# A nanobody against a DUF1257 protein

Let's begin with an arginine. It sat on a loop near the start of our target, a DUF1257 domain-containing protein from Archaeoglobus fulgidus, offering a positive charge beside a helix and an exposed strand. Every structure and outcome here was computed, and none came from an experiment.

The target sequence: MRTRIKNPNREIARLAFEKLVEKYNAKKTSEVVDFFGKRVRVDFGMALKNGTLGIIISDEIEFVGDRFILGNIFEEAQREFGKYYVSIAVMESLRAMGYRVSGKELEGGILIEANR

The starting nanobody, numbered sequentially rather than by an antibody scheme: QVQLQESGGGLEQAGDSLRLSCAASGLTDSNYLLGWFRQAPGKEREFVAYIDLSSGTLYYTNSVKGRFTISRDNAKNTVYLQMNSLKPEDTAVYYCARVNIERLLRDGLKPDYWGQGTQVTVSS

A model of the two together, with the target as the first chain:
Amino acid sequence: MRTRIKNPNREIARLAFEKLVEKYNAKKTSEVVDFFGKRVRVDFGMALKNGTLGIIISDEIEFVGDRFILGNIFEEAQREFGKYYVSIAVMESLRAMGYRVSGKELEGGILIEANR
Amino acid sequence: QVQLQESGGGLEQAGDSLRLSCAASGLTDSNYLLGWFRQAPGKEREFVAYIDLSSGTLYYTNSVKGRFTISRDNAKNTVYLQMNSLKPEDTAVYYCARVNIERLLRDGLKPDYWGQGTQVTVSS
């Protein structure tokens, strides 16, 4: 699945994926199994109880995994990654503007607090 | 055409509340941050609050945390700034602003559209 993120920054994508790994208490991997049972090398990946999920980074971010095995986790992880990625990018932009920035995960979104 | 229309500014006393609205028209999707900057006399514009229209993620500057709340009407592209416990230092022109998320890393948190501004004045 392609995301709303165009021309992604690889370091920000790495940090956002680290948040996913932490959220699901997963193990990192460089290879995932797709819907067809095929092993696919990915830029960042994680192994869950029921399957594997990862991303391939080009001019967009593509999610790879077996949607049938992962079920709701496949869609949830994509939404959470997008949220983490954008929030990290916003925090970096605020820091470049001279703000000290912290973030908290809250119900319905991530609350980002910025001090100057 | 994208238009941002602020409303709700006025003269208040310290400790009072005020609610600002920003109606956004001409949006083609929800891939934007929408929210508020303010400019006090003799100062540069400063970030106040944003909401990510897609994820609902909220962003606040520290000086307004706990006093101001940004929210939106889910049925409309309208965001609100509820301003409680107003202080004289909140006196400023408040601008609605939009940031294009697709260009966030290239352009930074630089708004691509601004509203006309609404004056908020808080007296002692």

That arginine, Arg4, initially met the binder's Asn31 and Asp52. The binder's CDR3 loop lay against the target's helix around Val86 and Val90, while CDR2 and the adjoining framework paired with the target's strand at Ile112 and Ala114. Each variant was made from the best design so far and compared with it.

## 1. S30Y/S54Q

So here's the deal with S30Y/S54Q: it was predicted to bind about the same. In CDR2, the longer Gln54 hydrogen-bonded to the target's Arg4, which serine had only grazed. In CDR1, Tyr30 brushed the same arginine, where serine had made no lasting contact. The extra contacts brought no clear gain, and the starting design stayed.

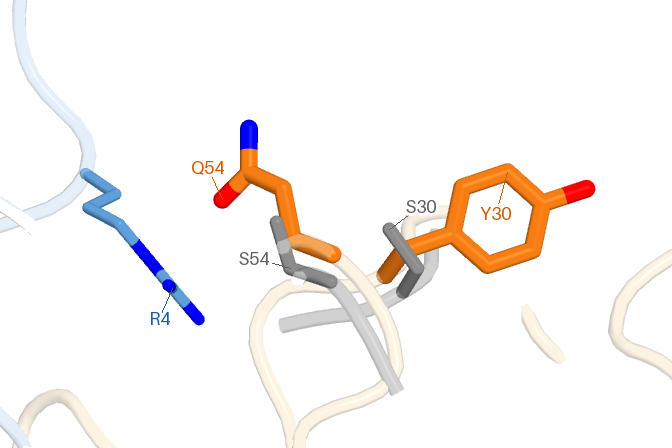
S30Y/S54Q beside the target's Arg4, with old side chains gray, new ones orange and target residues blue. Throughout, dashed lines are the polar contacts of just the one model drawn; the discussion ignores those that don't recur across predictions.

## 2. D52T/Y59F

On this prediction, D52T/Y59F would make binding weaker. Both edits lay in CDR2. Neutral Thr52 traded a salt bridge with the target's Arg4 for packing on Val86, while Phe59, lacking tyrosine's hydroxyl, kept Val90 and Ile112 but lost Ser87. The binder's Asn31 also released Arg4. Losing the charge pair may have mattered, but neither edit was tested alone.

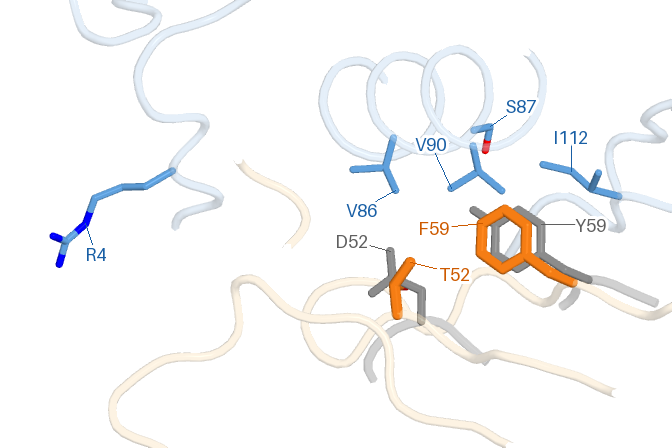
D52T/Y59F with the target's Arg4, Val86, Ser87, Val90 and Ile112.

## 3. D52M/L104M

For D52M/L104M, predicted affinity fell far below that of the best design so far. Asp52 had paired with the target's Arg4, and CDR3's Leu104 had rested on Ala89 and Val90. With two flexible methionines instead, the binder could not be placed reliably, leaving no new contacts to interpret.

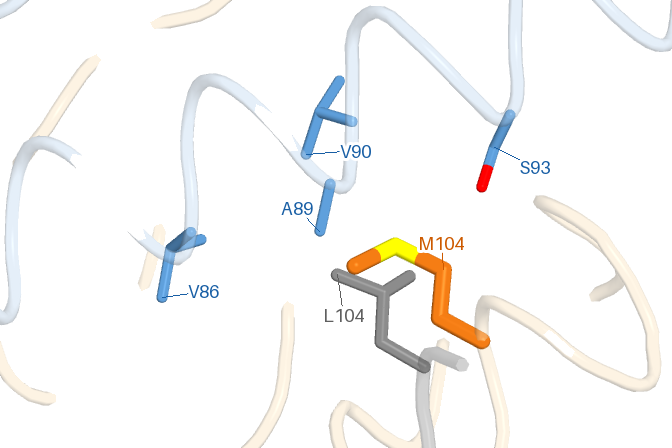
L104M by the target's Val86, Ala89, Val90 and Ser93.

## 4. D52E/E102D

D52E/E102D gave a worse binder in the calculation. Glu52 kept the negative charge, yet lay against the target's Val86 instead of pairing with Arg4, and the binder's Asn31 lost its hydrogen bond. In CDR3, the shorter Asp102 still touched the target's Lys6. Charge alone apparently could not preserve the salt bridge; reach mattered too.

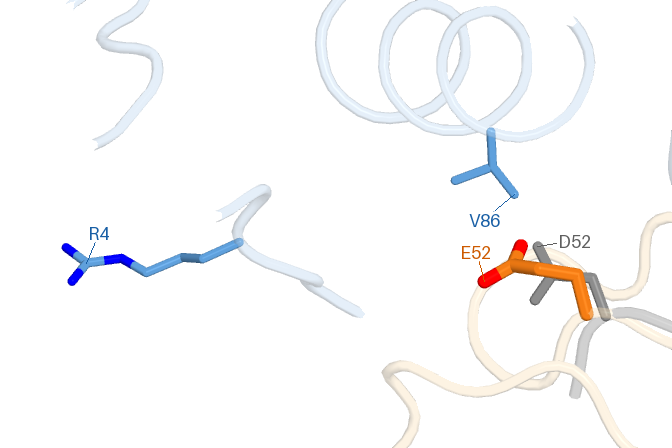
D52E with the target's Arg4 and Val86.

## 5. D52V/Y59F

Carrying D52V/Y59F, the binder formed a weaker modelled interaction. Val52 met the target's Val86, Phe59 lost Ser87, and both binder positions 31 and 52 let go of Arg4. Valine suited a greasy neighbour, but that evidently did not compensate. The starting design remained the best so far.

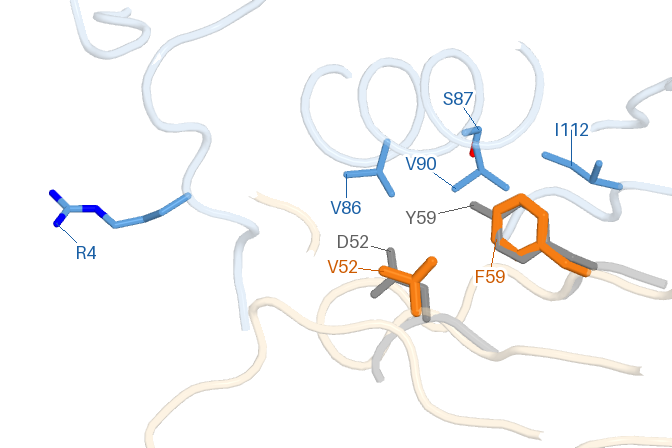
D52V/Y59F among the target's Arg4, Val86, Ser87, Val90 and Ile112.

## 6. I101F/L105D

Our model estimated that I101F/L105D diminished binding. In CDR3, the larger Phe101 kept the target's Val86 and reached Arg4. Leu105 had nestled against the target's Asn9, Ile12 and Ala89, whereas Asp105 only skimmed Asn9 and Tyr85. Putting a charge on a partly hydrophobic patch was a plausible cost.

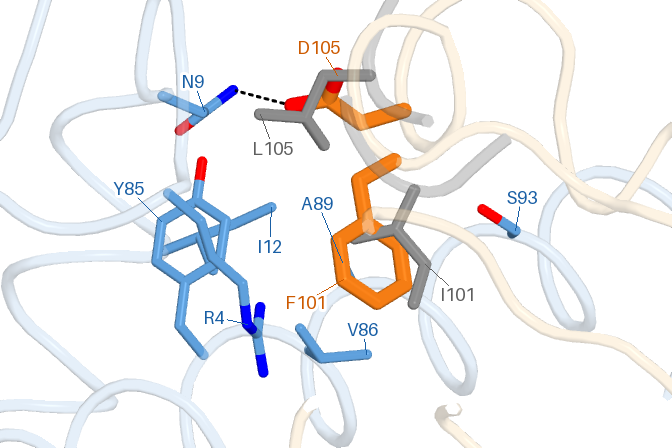
I101F/L105D near the target's Arg4, Asn9, Ile12, Tyr85, Val86 and Ala89.

## 7. T57N/Y59S

Here's the deal with T57N/Y59S: it was predicted to bind better. In CDR2, Asn57 retained threonine's contact with the target's Ile110 and added hydrogen bonds to the backbones of Lys83 and Ile110, linking helix and strand. The small Ser59 kept only the target's Ile112, giving up Ser87 and Val90.

Perhaps removing the ring let the amide settle in, though the edits were not separated. The binder's Glu102 also gained a hydrogen bond to the target's Asn7. Asn31 lost its bond to Arg4 here too, so that bond seemed dispensable. This became the best design so far.

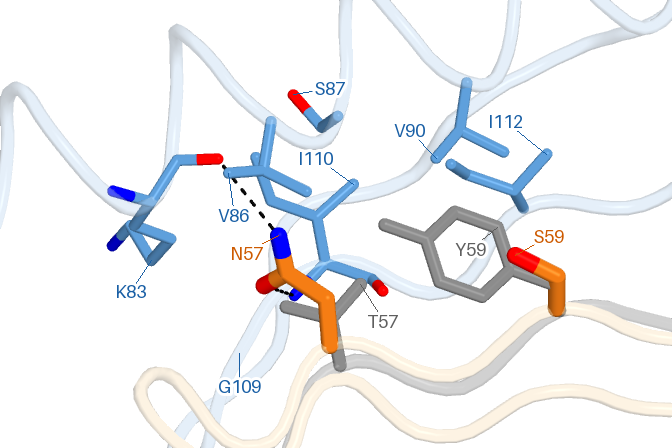
T57N/Y59S with the target's Lys83, Ser87, Val90, Ile110 and Ile112.

## 8. N57F/L109Y

On this prediction, N57F/L109Y would make binding much weaker. No trustworthy arrangement emerged. A phenylalanine side chain could not supply Asn57's hydrogen bonds to the target's backbone, and tyrosine added bulk where CDR3's Leu109 had fitted against the target's Leu94 and Met97. Either could have been responsible.

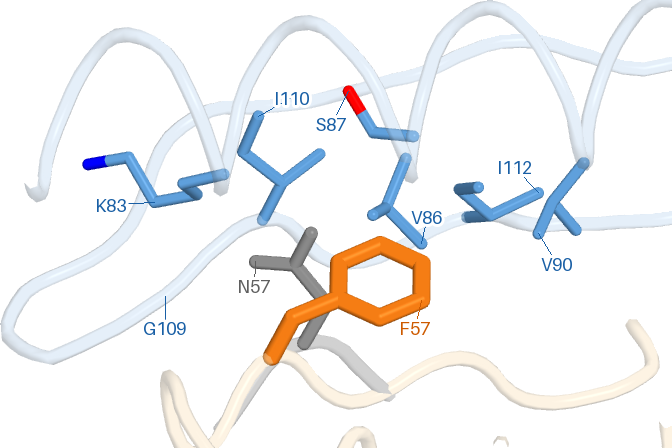
N57F by the target's Lys83, Val86, Ile110 and Ile112.

## 9. I101M/L105D

With I101M/L105D, predicted affinity was far lower. Met101 preserved contact with the target's Val86. Asp105 hydrogen-bonded to Tyr85 and the backbone of Asn9, but lost leucine's contact with Ile12. Meanwhile, the binder's Asp52 and Ser54 both released the target's Arg4. Both variants with Asp105 had now fared worse, suggesting that this position preferred a hydrophobic side chain.

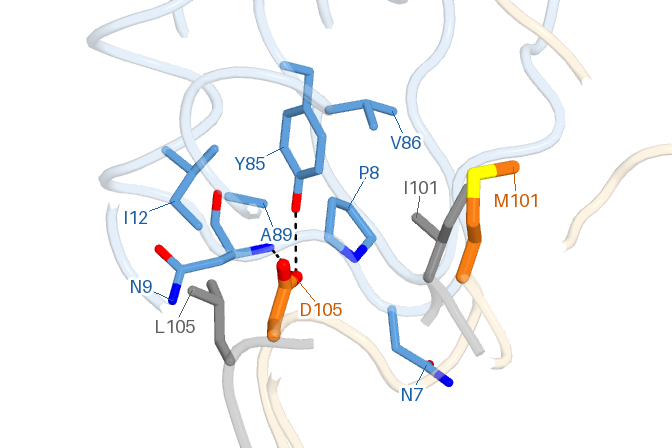
I101M/L105D beside the target's Asn9, Ile12, Tyr85 and Val86.

## 10. L58E/E102W

L58E/E102W came out as a much worse binder in the model, with no dependable placement. In CDR2, Leu58 had paired through its backbone with the target's Ile110 and Ile112, while Glu102 had met Lys6 and Asn7. Glutamate might have unsettled the strand pairing, or tryptophan might have crowded the polar loop.

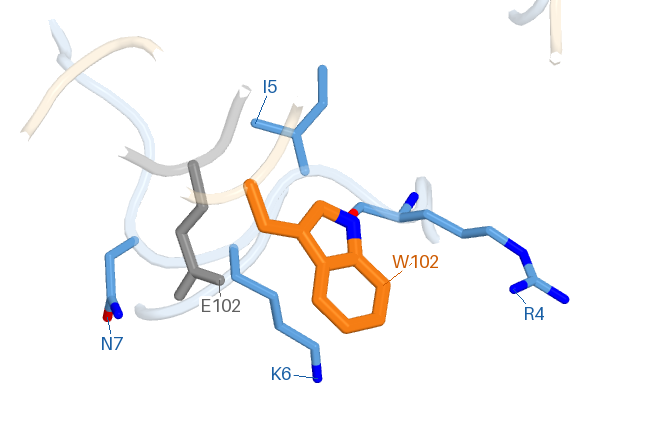
E102W by the target's Arg4, Ile5, Lys6 and Asn7.

## 11. N31Y/E102T

Carrying N31Y/E102T, the binder formed a far weaker predicted interaction. Tyr31 lay against the target's Arg4 and Ile5, where asparagine had only brushed Arg4. Thr102 kept Lys6 but lost Asn7. Removing a long acidic side chain beside this basic loop may have outweighed the added packing.

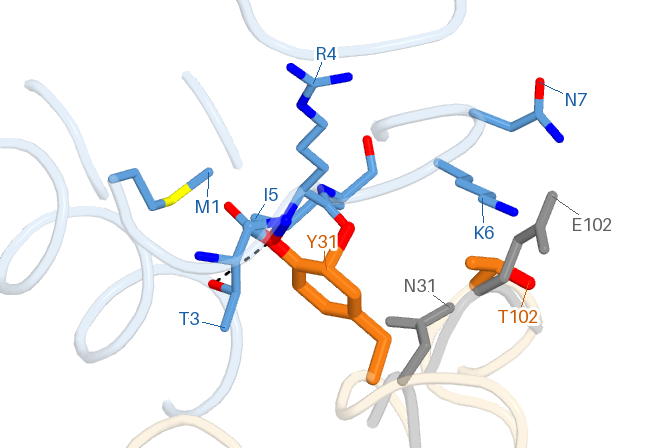
N31Y/E102T with the target's Arg4, Ile5, Lys6 and Asn7.

## 12. S55T/G56A/E102R

Our model estimated that S55T/G56A/E102R sharply diminished binding. In CDR2, Thr55 lost serine's contact with the target's Lys83, and Ala56, like glycine, only skirted Gly108. Arg102 lost Asn7 and set a positive charge beside the target's Lys6. Repulsion was a reasonable suspect, although all three edits came together.

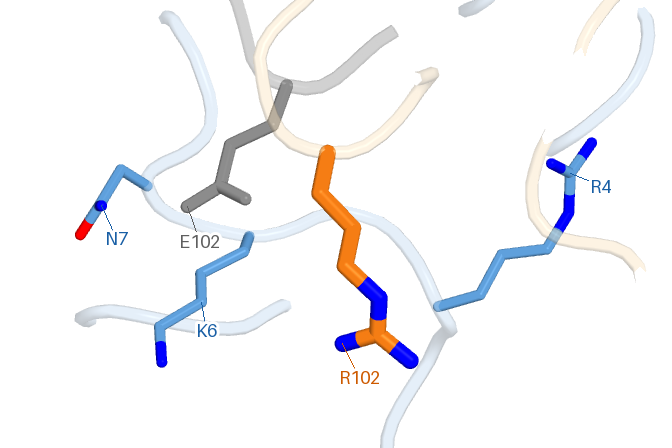
E102R near the target's Arg4, Lys6 and Asn7.

## 13. S30Y/S54Q/S55R

So here's the deal with S30Y/S54Q/S55R: predicted binding improved. Arg55 spread along the target's Gly82, Lys83 and Val86, where serine had reached only Lys83. Tyr30 and Gln54 merely brushed the target's first few residues, and binder positions 52 and 54 lost their bonds to Arg4. The Asp52 salt bridge was therefore not essential here.

S30Y/S54Q had made little difference earlier, which pointed to the long arm of Arg55, though that comparison used a different parent. All three edits were carried forward.

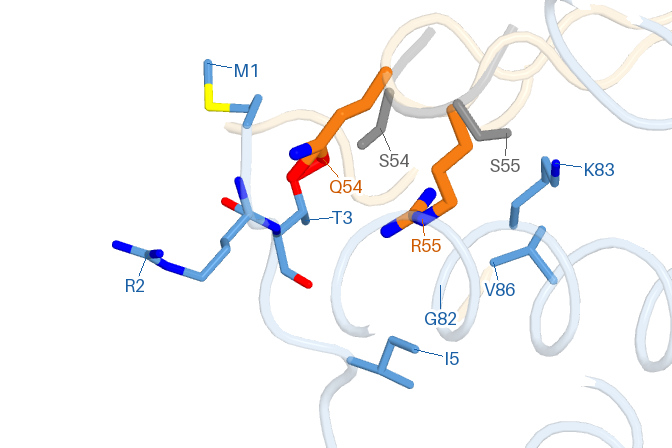
S54Q/S55R with the target's Met1, Arg2, Thr3, Gly82, Lys83 and Val86.

## 14. G56R/L109I

On this prediction, G56R/L109I would weaken binding greatly. Arg56 pressed on the target's Gly108, which glycine had only grazed, and Ile109 kept Leu94 and Met97 while adding Ser93. Those contacts did not explain the drop. The CDR2 turn may have needed glycine's flexibility.

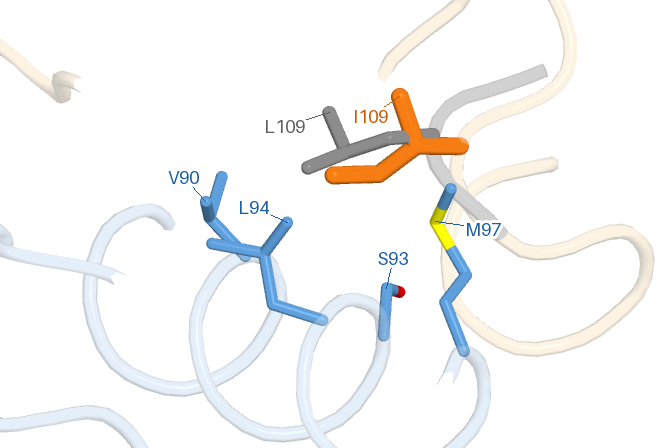
L109I against the target's Val90, Ser93, Leu94 and Met97.

## 15. D52E/Q54K

For D52E/Q54K, expected affinity was much lower. Glu52 leaned on the target's Val86, which aspartate had scarcely reached. Lys54 lay near the target's Arg4 instead of its first three residues, and the binder's Glu102 lost its bond to Asn7. With no Asp52 salt bridge left to lose, an acid against valine or neighbouring positive charges might have been the cost.

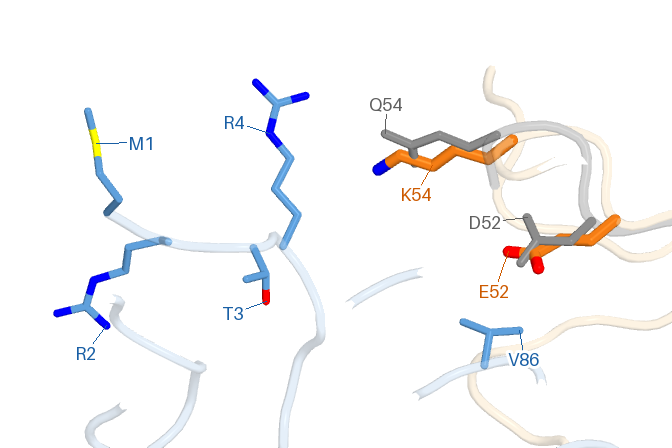
D52E/Q54K with the target's Met1, Arg2, Thr3, Arg4 and Val86.

## 16. N31D/L104H

N31D/L104H gave a better predicted binder, and both edits were kept. Asp31 made no lasting contact, where asparagine had grazed the target's Arg4. His104 only brushed the target's Asn7, giving up leucine's packing on Ala89 and Val90 and a backbone hydrogen bond to Ser93.

The gains lay elsewhere. The framework's Phe37 reached the target's Met97, while Phe47 packed against Leu94 and made a backbone hydrogen bond with Tyr99. The binder seemed to have reseated itself, though neither edit could be credited alone.

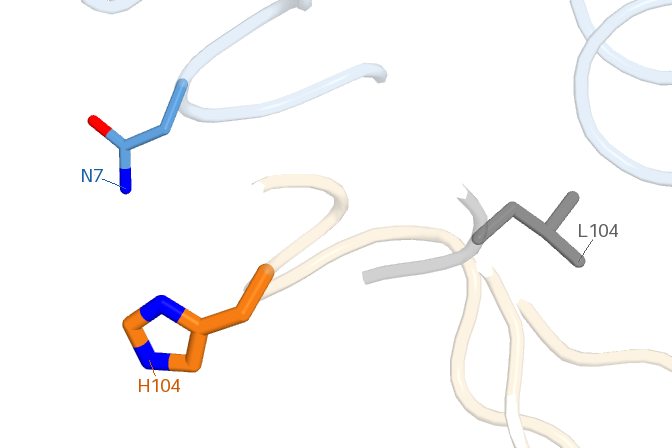
L104H near the target's Asn7, with the old binder laid onto the new pose.

## What the target wanted

That last variant, carrying S30Y/N31D/S54Q/S55R/T57N/Y59S/L104H, was the best overall. Its predicted binding was far better than the start's, and its interface was modelled with confidence.

The final sequence: QVQLQESGGGLEQAGDSLRLSCAASGLTDYDYLLGWFRQAPGKEREFVAYIDLQRGNLSYTNSVKGRFTISRDNAKNTVYLQMNSLKPEDTAVYYCARVNIERHLRDGLKPDYWGQGTQVTVSS

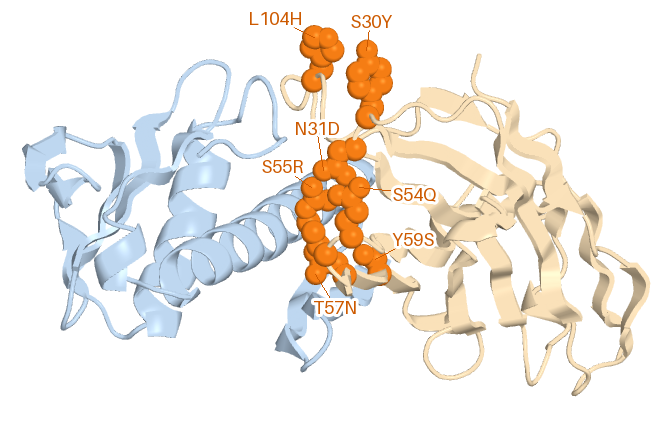
The final complex, with the target pale blue, the binder pale orange and side chains that differ from the start as orange spheres.

The predictions favored backbone pairing of binder positions 58, 60 and 62 with the target's strand from Ile110 to Ala114. Alongside it, they favored an amide at 57, a small residue at 59 and a long arginine at 55. The target's helix took hydrophobic partners: Ile101 on Val86, Leu105 on Tyr85, Tyr50 and Leu109 on Val90, Phe47 on Leu94, and Phe37 on Met97.

Complementary charges lined the edges, with the binder's Glu44 meeting the target's Arg116 and its Lys65 meeting Glu113. Our opening arginine, Arg4, ended up paired with the binder's Glu102.

The predictions argued against replacing Asp52, Gly56 or Glu102, putting aspartate at 105, or pairing aromatic rings at 57 and 109. Each warning came from combined edits, so none convicted a single residue.